The target is ubiquitin-conjugating enzyme E2 C, a mammalian enzyme that helps tag mitotic proteins for destruction. The site lies along a helical stretch and spreads onto a neighbouring strand and loop.

Target sequence: MASQNRDPAAASVAAARKGAEPSGGAARGPVGKRLQQELMTLMMSGDKGISAFPESDNLFKWVGTIHGAAGTVYEDLRYKLSLEFPSGYPYNAPTVKFLTPCYHPNVDTQGNICLDILKDKWSALYDVRTILLSIQSLLGEPNIDSPLNTHAAELWKNPTDAARRAAPGW

The binder is a nanobody (VHH), starting from this sequence: QLQLVESGGGLVQAGGSLRLSCTASGSAFIMGWFRQGPGKEREFVASILVKSGSTYYADSVKGRFTISRDNAKNTLYLQMNSLKSEDTAVYYCAALSFDSGGRAYSHWGKGTRVTVSS

The predicted pose of the binder on its target:
């Protein structure tokens, strides 16, 4: 199947495999079917403070939303995240980044997140719901021993400074 | 305001067939069928991506149910064959759409009842 770019039959096959857009053809493959399943599950879900949906008609890139968990300094804050799904999903973790600026020990200035389930502890049994719930939990329970943001980690060690920095308005 | 209207439910004997319809008043990104049996939580049945036609089925219905769409009539179908008593449920049509700002909205029909007698 190497002739997809020149052959009219290959163009038909390429359209069926890739669709008119990348999401069309790939959406029929196993990754796309898994993401269809997850989307339907999320449509039924009543999870507090999390949601995620594809970005327009691109099934392989989603926008997630997390509200800070009750009882944390993030309780009144909302964060948007991007989730990009690789061709090896769910055996490979998606790339997840904050789109909304987030000042937190385990988040850097570009929105990258240090969380073990996104890296060496990823499991093919995890899904978008698990990712969002884990990040929501991370907001209130940072890992201050391995920070991406050392200044934020130091503020968490000093509760007075951490409370001041986490207050809405920064 | 996407409206979804289901029809085609009824009483059918085990092993029989039934076709559900859902007419939509507007466009959607994905459409699907869910069901809720007596005393059970709502569960996924089947979905179809509107543009690509890619389908996905719950394991319990694979090979027996077929989801399809008539684009001209803006109507979603669920062909149910080899029905079992376990398929007894209220069946809901559902859809996801986007507004002009890209915000996603889920939409649900009122449901249509399917009863499979043994």
């Amino acid at each position: 199947m190497a002739s997809q770019n020149r052959d009219p039959a290959a163009a038909s096959v390429a359209a069926a495999r890739k669709g008119a857009e990348p999401s069309g053809g790939a959406a029929r493959g196993p990754v796309g079917k898994r993401l269809q399943q997850e989307l339907m599950t999320l449509m039924m879900s009543g999870d507090k403070g999390i949601s995620a949906f594809p970005e327009s008609d691109n099934l392989f890139k989603w926008v997630g939303t997390i509200h800070g968990a009750a009882g944390t300094v993030y309780e009144d804050l909302r964060y948007k995240l991007s989730l990009e799904f690789p061709s090896g999903y769910p055996y490979n973790a998606p790339t997840v980044k904050f789109l909304t600026p987030c000042y937190h020990p385990n988040v850097d200035t570009q929105g990258n997140i240090c969380l073990d389930i996104l890296k060496d502890k990823w499991s093919a049994l995890y899904d978008v719901r698990t990712i969002l719930l884990s990040i929501q939990s991370l907001l209130g329970e940072p890992n201050i021993d391995s920070p991406l943001n050392t200044h934020a980690a130091e503020l968490w060690k000093n509760p007075t400074d951490a409370a001041r920095r986490a207050a809405p308005g920064w | 305001q996407l409206q979804l209207v289901e029809s085609g439910g009824g009483l059918v004997q085990a092993g029989g067939s039934l076709r559900l319809s859902c007419t939509a008043s507007g466009s959607a990104f994905i459409m699907g069928w869910f069901r809720q049996g007596p005393g059970k939580e709502r569960e996924f049945v089947a979905s179809i991506l509107v543009k690509s036609g890619s389908t996905y089925y719950a394991d319990s219905v694979k090979g027996r149910f077929t989801i399809s769409r008539d684009n001209a009539k803006n109507t979603l179908y669920l062909q149910m064959n080899s029905l079992k008593s376990e398929d007894t449920a209220v069946y809901y049509c559902a859809a996801l759409s986007f507004d002009s700002g890209g915000r996603a909205y889920s939409h649900w029909g009122k449901g249509t009842r399917v009863t499979v007698s043994s």

Both chains are numbered sequentially, without an antibody scheme. The target's helical surface offers A27, the polar R28, K33, Q36 and Q37, and the hydrophobic L39, M40, M43 and M44. Its strand contributes F53 and P54, and its loop E55, S56, D57 and L59.

All structures, and all verdicts on whether binding rises, falls or holds, are computed rather than measured. Each variant is built on and compared with the incumbent, the best design so far, and its substitutions are carried forward only if it takes that place.

We begin with I to S at position 30. Predicted affinity is much lower. The isoleucine rests against target Q36, L39 and M40, whereas the variant cannot be placed reliably on the target. A small, polar serine probably leaves this largely greasy patch uncovered.

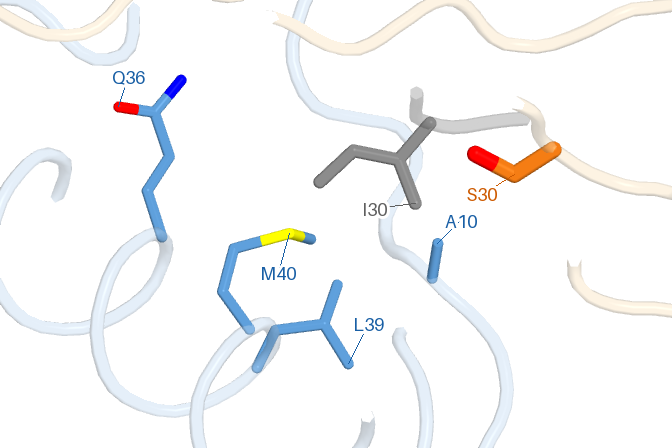
I to S at position 30, with the old side chain gray, the new one orange, and target residues including Q36, L39 and M40 blue. The close-ups each come from a single predicted structure, whose polar contacts are dashed; the discussion ignores those that don't recur across predictions.

Next come K to H at position 51 and T to Y at position 55, which together give a far lower predicted affinity. In the incumbent, K51 forms a salt bridge with target D57, and T55 a backbone hydrogen bond with target K33. No dependable complex emerges for the variant, and neither substitution can be singled out.

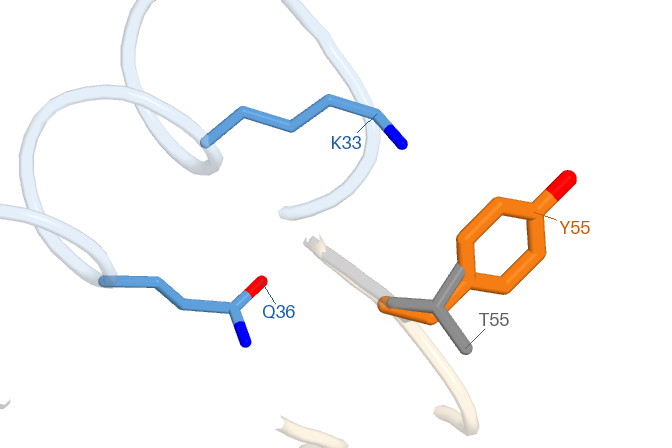
T to Y at position 55, beside target K33 and Q36.

With S to N at position 47, predicted affinity is much lower. The serine hydrogen-bonds to target Q36 while lying against M40. The variant's binding mode is uncertain, but asparagine, though also polar, may be too large for this space.

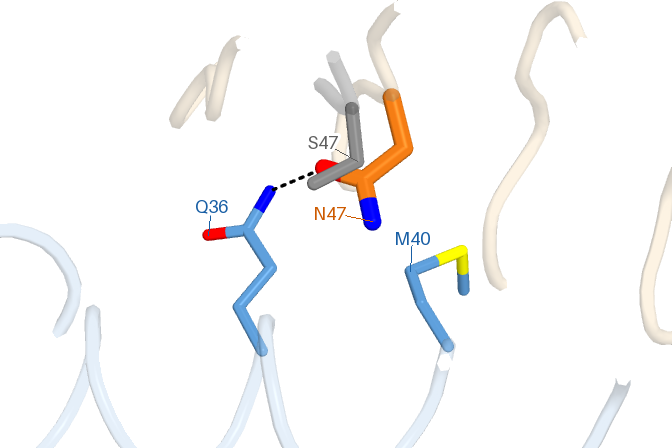
S to N at position 47, near target Q36 and M40.

S to V at position 106 gives a higher predicted affinity. Serine only grazes target M43, while valine packs against both M43 and F53, a nonpolar surface that plausibly prefers methyl groups to a hydroxyl. Although binder S52 loses touch with target G24, this variant becomes the incumbent.

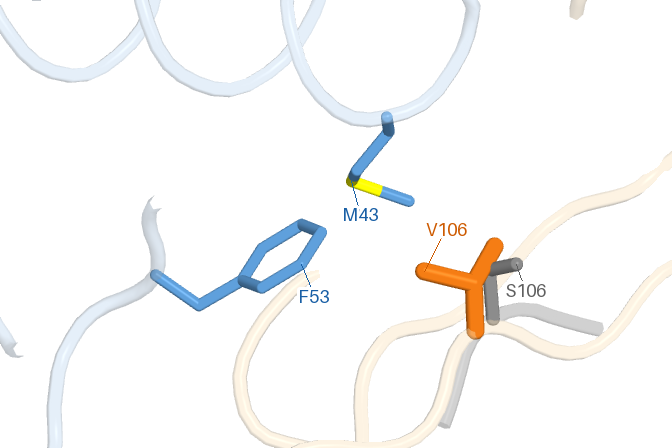
S to V at position 106, with target M43 and F53.

Now pair I to Y at position 48 with L to F at position 49. Predicted affinity is far lower. Position 48 goes from brushing target Q36 to having no stable contact, and position 49 trades Q36 for target L59. The nanobody shifts, gaining a salt bridge from its D59 to target K33, but its F29 leaves target L39, D57 and L59. The added bulk may force a poorer fit.

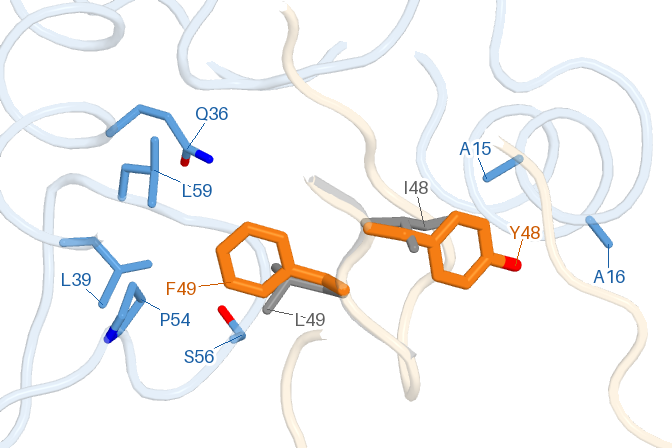
I to Y at position 48 and L to F at position 49 near target Q36 and L59, with the old binder overlaid on the new pose.

For L to V at position 96 with G to K at position 102, predicted affinity is much lower. Leucine spans target L39, M43 and F53, but the shorter valine reaches only M43. The lysine just skims target E55, where glycine had no steady partner. Lost hydrophobic packing is a likely cause, though the substitutions are not tested apart.

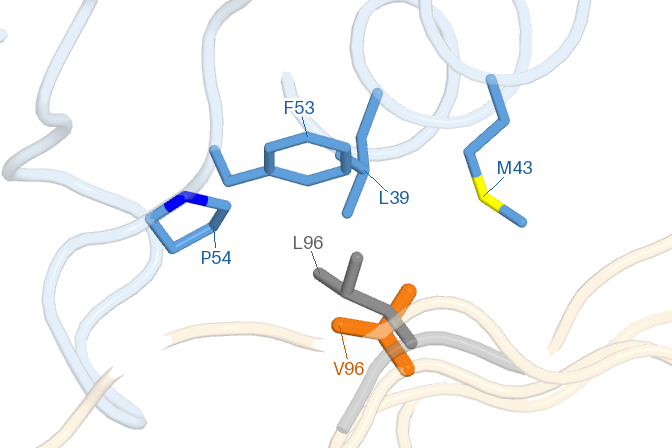
L to V at position 96, among target L39, M43 and F53.

Y to W at position 56 and L to P at position 96 together leave predicted affinity lower. Tryptophan stays against target Q36 and Q37 and adds K33, but lacks tyrosine's hydrogen bond to Q37. Proline keeps target M43 and F53 while giving up L39. Either loss could contribute.

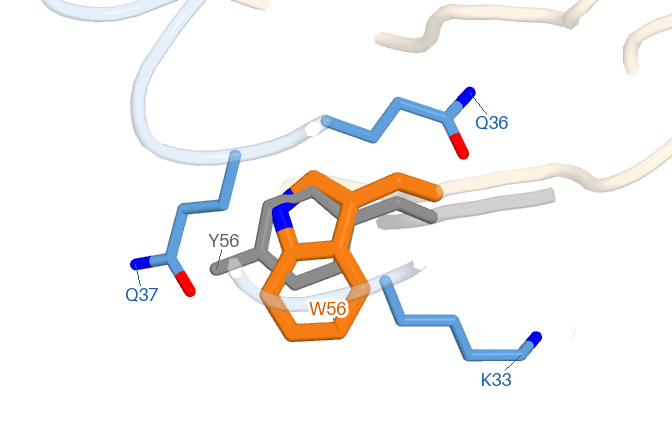
Y to W at position 56, alongside target K33, Q36 and Q37.

Consider L to Q at position 49 with Y to Q at position 56: predicted affinity is lower. In a shifted pose, binder Q49 keeps leucine's contact with target Q36 and adds hydrogen bonds to it and the A27 backbone. Binder Q56 bonds to the target's K33 backbone but abandons Q37. New hydrogen bonds need not pay off, since polar groups must shed water to form them.

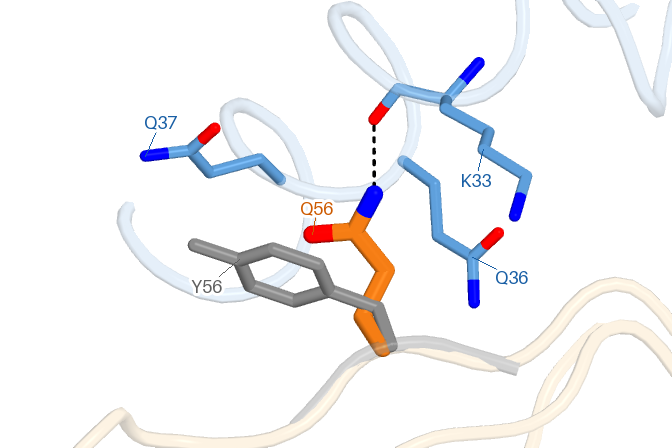
Y to Q at position 56 near target K33, Q36 and Q37, with the old binder superposed on the new pose.

Combining F to I at position 98 with A to Y at position 104 makes predicted affinity much lower. The incumbent's F98 lies on target P54 and S56, and its A104 on target F53. The variant has no trustworthy pose, so we cannot tell whether removing one ring or adding the other matters more.

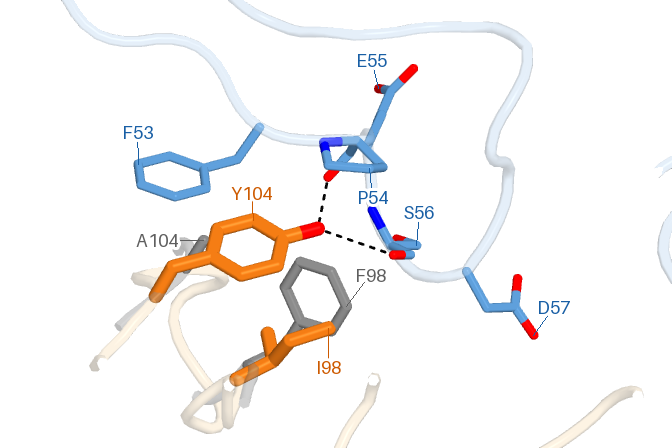
F to I at position 98 and A to Y at position 104, by target F53, P54 and S56.

With S to W at position 52 and F to Y at position 98, predicted affinity is higher. Tryptophan preserves serine's backbone hydrogen bond to target R28 and adds packing on A27. Tyrosine retains target P54 and S56, reaches E55, and hydrogen-bonds to the P54 backbone. Either gain may help offset the lost salt bridge between binder K51 and target D57. Both substitutions join V106 in the incumbent.

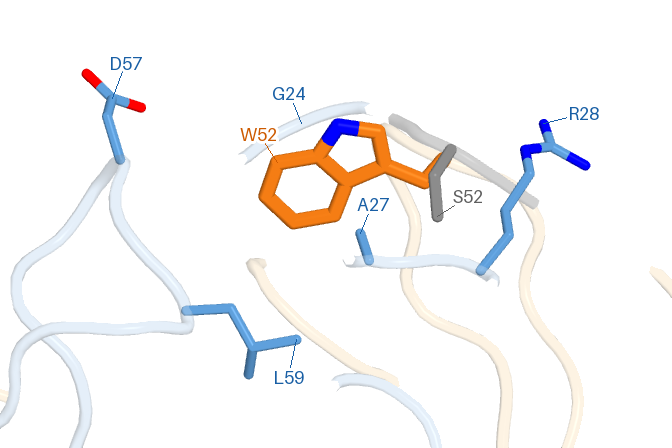
S to W at position 52, with target G24, A27, R28 and L59.

V to F at position 106 yields a lower predicted affinity. The ring keeps valine's contact with target M43 but loses F53, and binder F29 and L96 both come away from target L39. Given that valine also beats serine, this spot seems to suit a compact hydrophobic group.

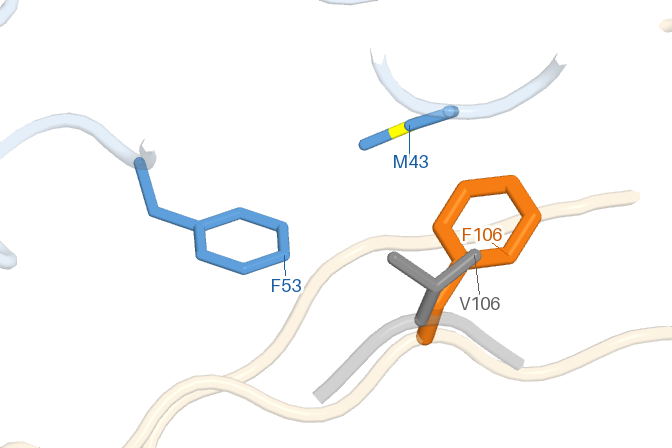
V to F at position 106, beside target M43 and F53.

After F to R at position 29, predicted affinity is far lower. Phenylalanine nestles among target L39, P54 and L59, and the arginine variant finds no convincing placement. Burying a charge among these nonpolar residues is probably costly.

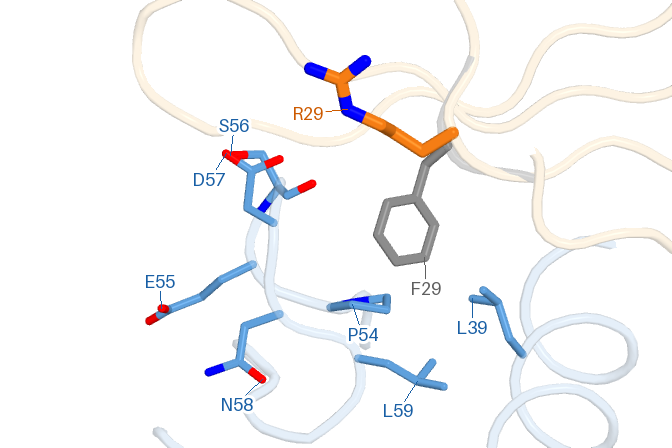
F to R at position 29 near target L39, P54 and L59, with the variant overlaid on the earlier design's pose.

Y to F at position 56 leaves predicted affinity essentially unchanged. The hydrogen bond to target Q37 disappears, but the ring still covers Q36 and Q37 and now meets K33. This suggests that the ring matters more than its hydroxyl. The incumbent keeps tyrosine.

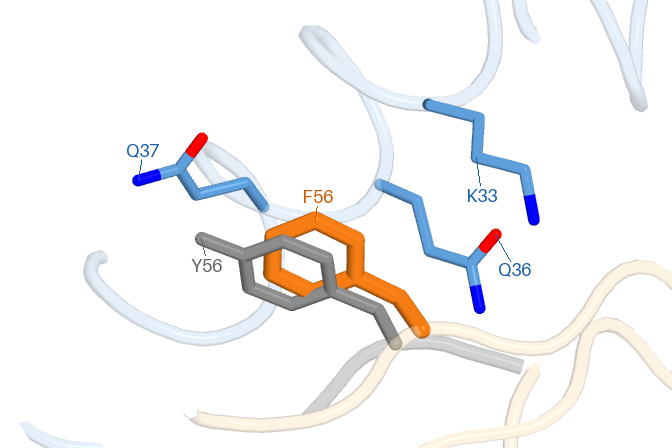
Y to F at position 56, against target K33, Q36 and Q37.

Take I to Y at position 48 with A to P at position 104. Predicted affinity is higher, and both enter the incumbent. The contacts do not explain why: position 48 still only brushes target Q36, position 104 still rests on target F53, and binder Y98 loses its packing on P54. Proline might stiffen the binder's loop, but its effect is not isolated. Since Y48 is acceptable here, suspicion for the earlier paired loss moves toward binder F49.

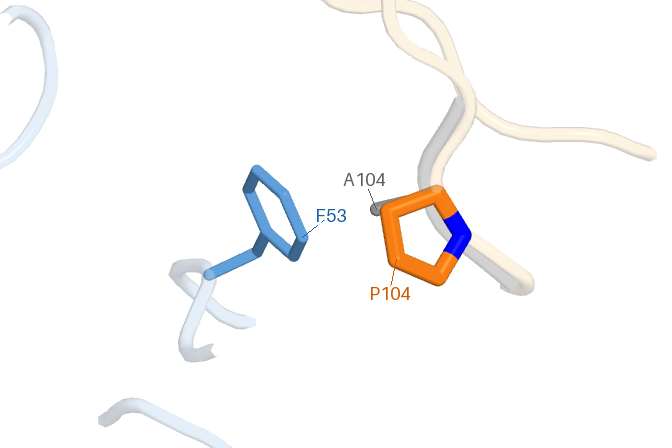
A to P at position 104, next to target F53.

For W to L at position 52, predicted affinity is lower. In the current incumbent, tryptophan touches target G24, A27 and L59. Leucine holds only A27 and the backbone bond to R28, apparently lacking the breadth to bridge helix and loop.

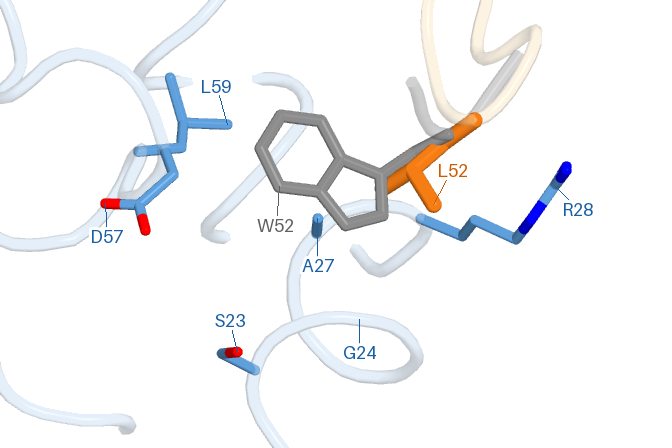
W to L at position 52, among target G24, A27, R28 and L59.

Y to N at position 98 results in a much lower predicted affinity. Asparagine touches target F53 but forfeits the hydrogen bond to the P54 backbone and the packing on E55 and S56. Binder F29 also withdraws from target S56 and L59. A short amide seems unable to replace the ring's reach and surface.

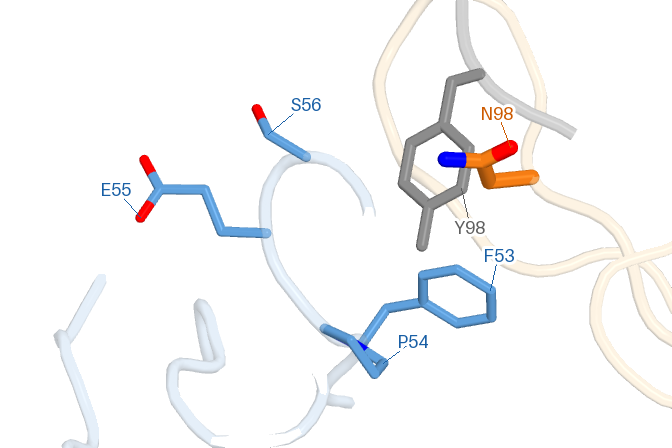
Y to N at position 98, with target F53, P54, E55 and S56.

With S to H at position 54, predicted affinity is lower. Histidine stays against target R28 and gains hydrogen bonds to it and the A27 backbone, but surrenders serine's bonding to Q36. Binder S47 loses its backbone bond to Q36 too, suggesting that the network around this glutamine is worth more than the new contacts.

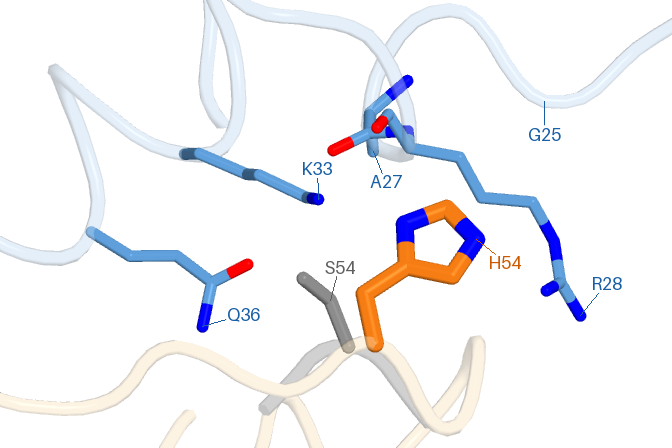
S to H at position 54, near target A27, R28 and Q36.

The best design overall carries I to Y at position 48, S to W at position 52, F to Y at position 98, A to P at position 104 and S to V at position 106. Its predicted affinity is much higher than the starting design's, and its interface is modelled with confidence.

Final sequence: QLQLVESGGGLVQAGGSLRLSCTASGSAFIMGWFRQGPGKEREFVASYLVKWGSTYYADSVKGRFTISRDNAKNTLYLQMNSLKSEDTAVYYCAALSYDSGGRPYVHWGKGTRVTVSS

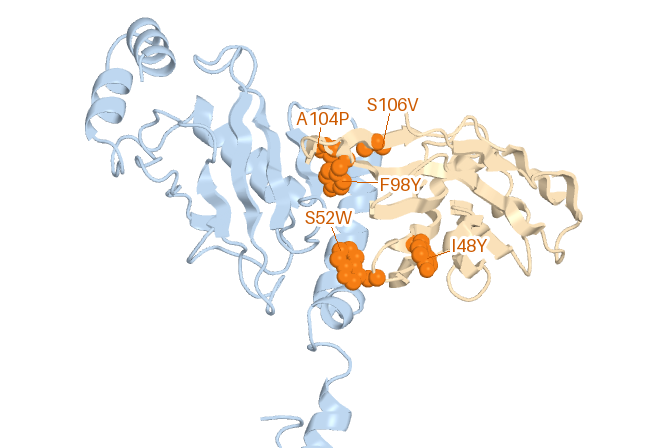
The final complex, with the target pale blue, the binder pale orange, and side chains that differ from the start as orange spheres.

What does this target want from a binder? The predictions favor close-fitting hydrophobic cover over its L39, M40, M43, M44 and F53. Binder F29, I30 and L96 supply much of it, supported by F34, F44 and compact nonpolar residues at 104 and 106. Around target Q36, they favor small hydrogen-bonding serines at binder positions 47 and 54, flanked by leucine at 49 and tyrosine or phenylalanine at 56. Toward the target's loop, they favor a broad tryptophan at binder position 52 and a tyrosine at 98 that reaches the target's backbone.

The predictions argue against polar or charged replacements at binder positions 29 and 30, extra bulk at 47, 54 and 106, and markedly smaller side chains at 52 and 98. Paired substitutions also suggest, less firmly, leaving the leucines at 49 and 96 in place.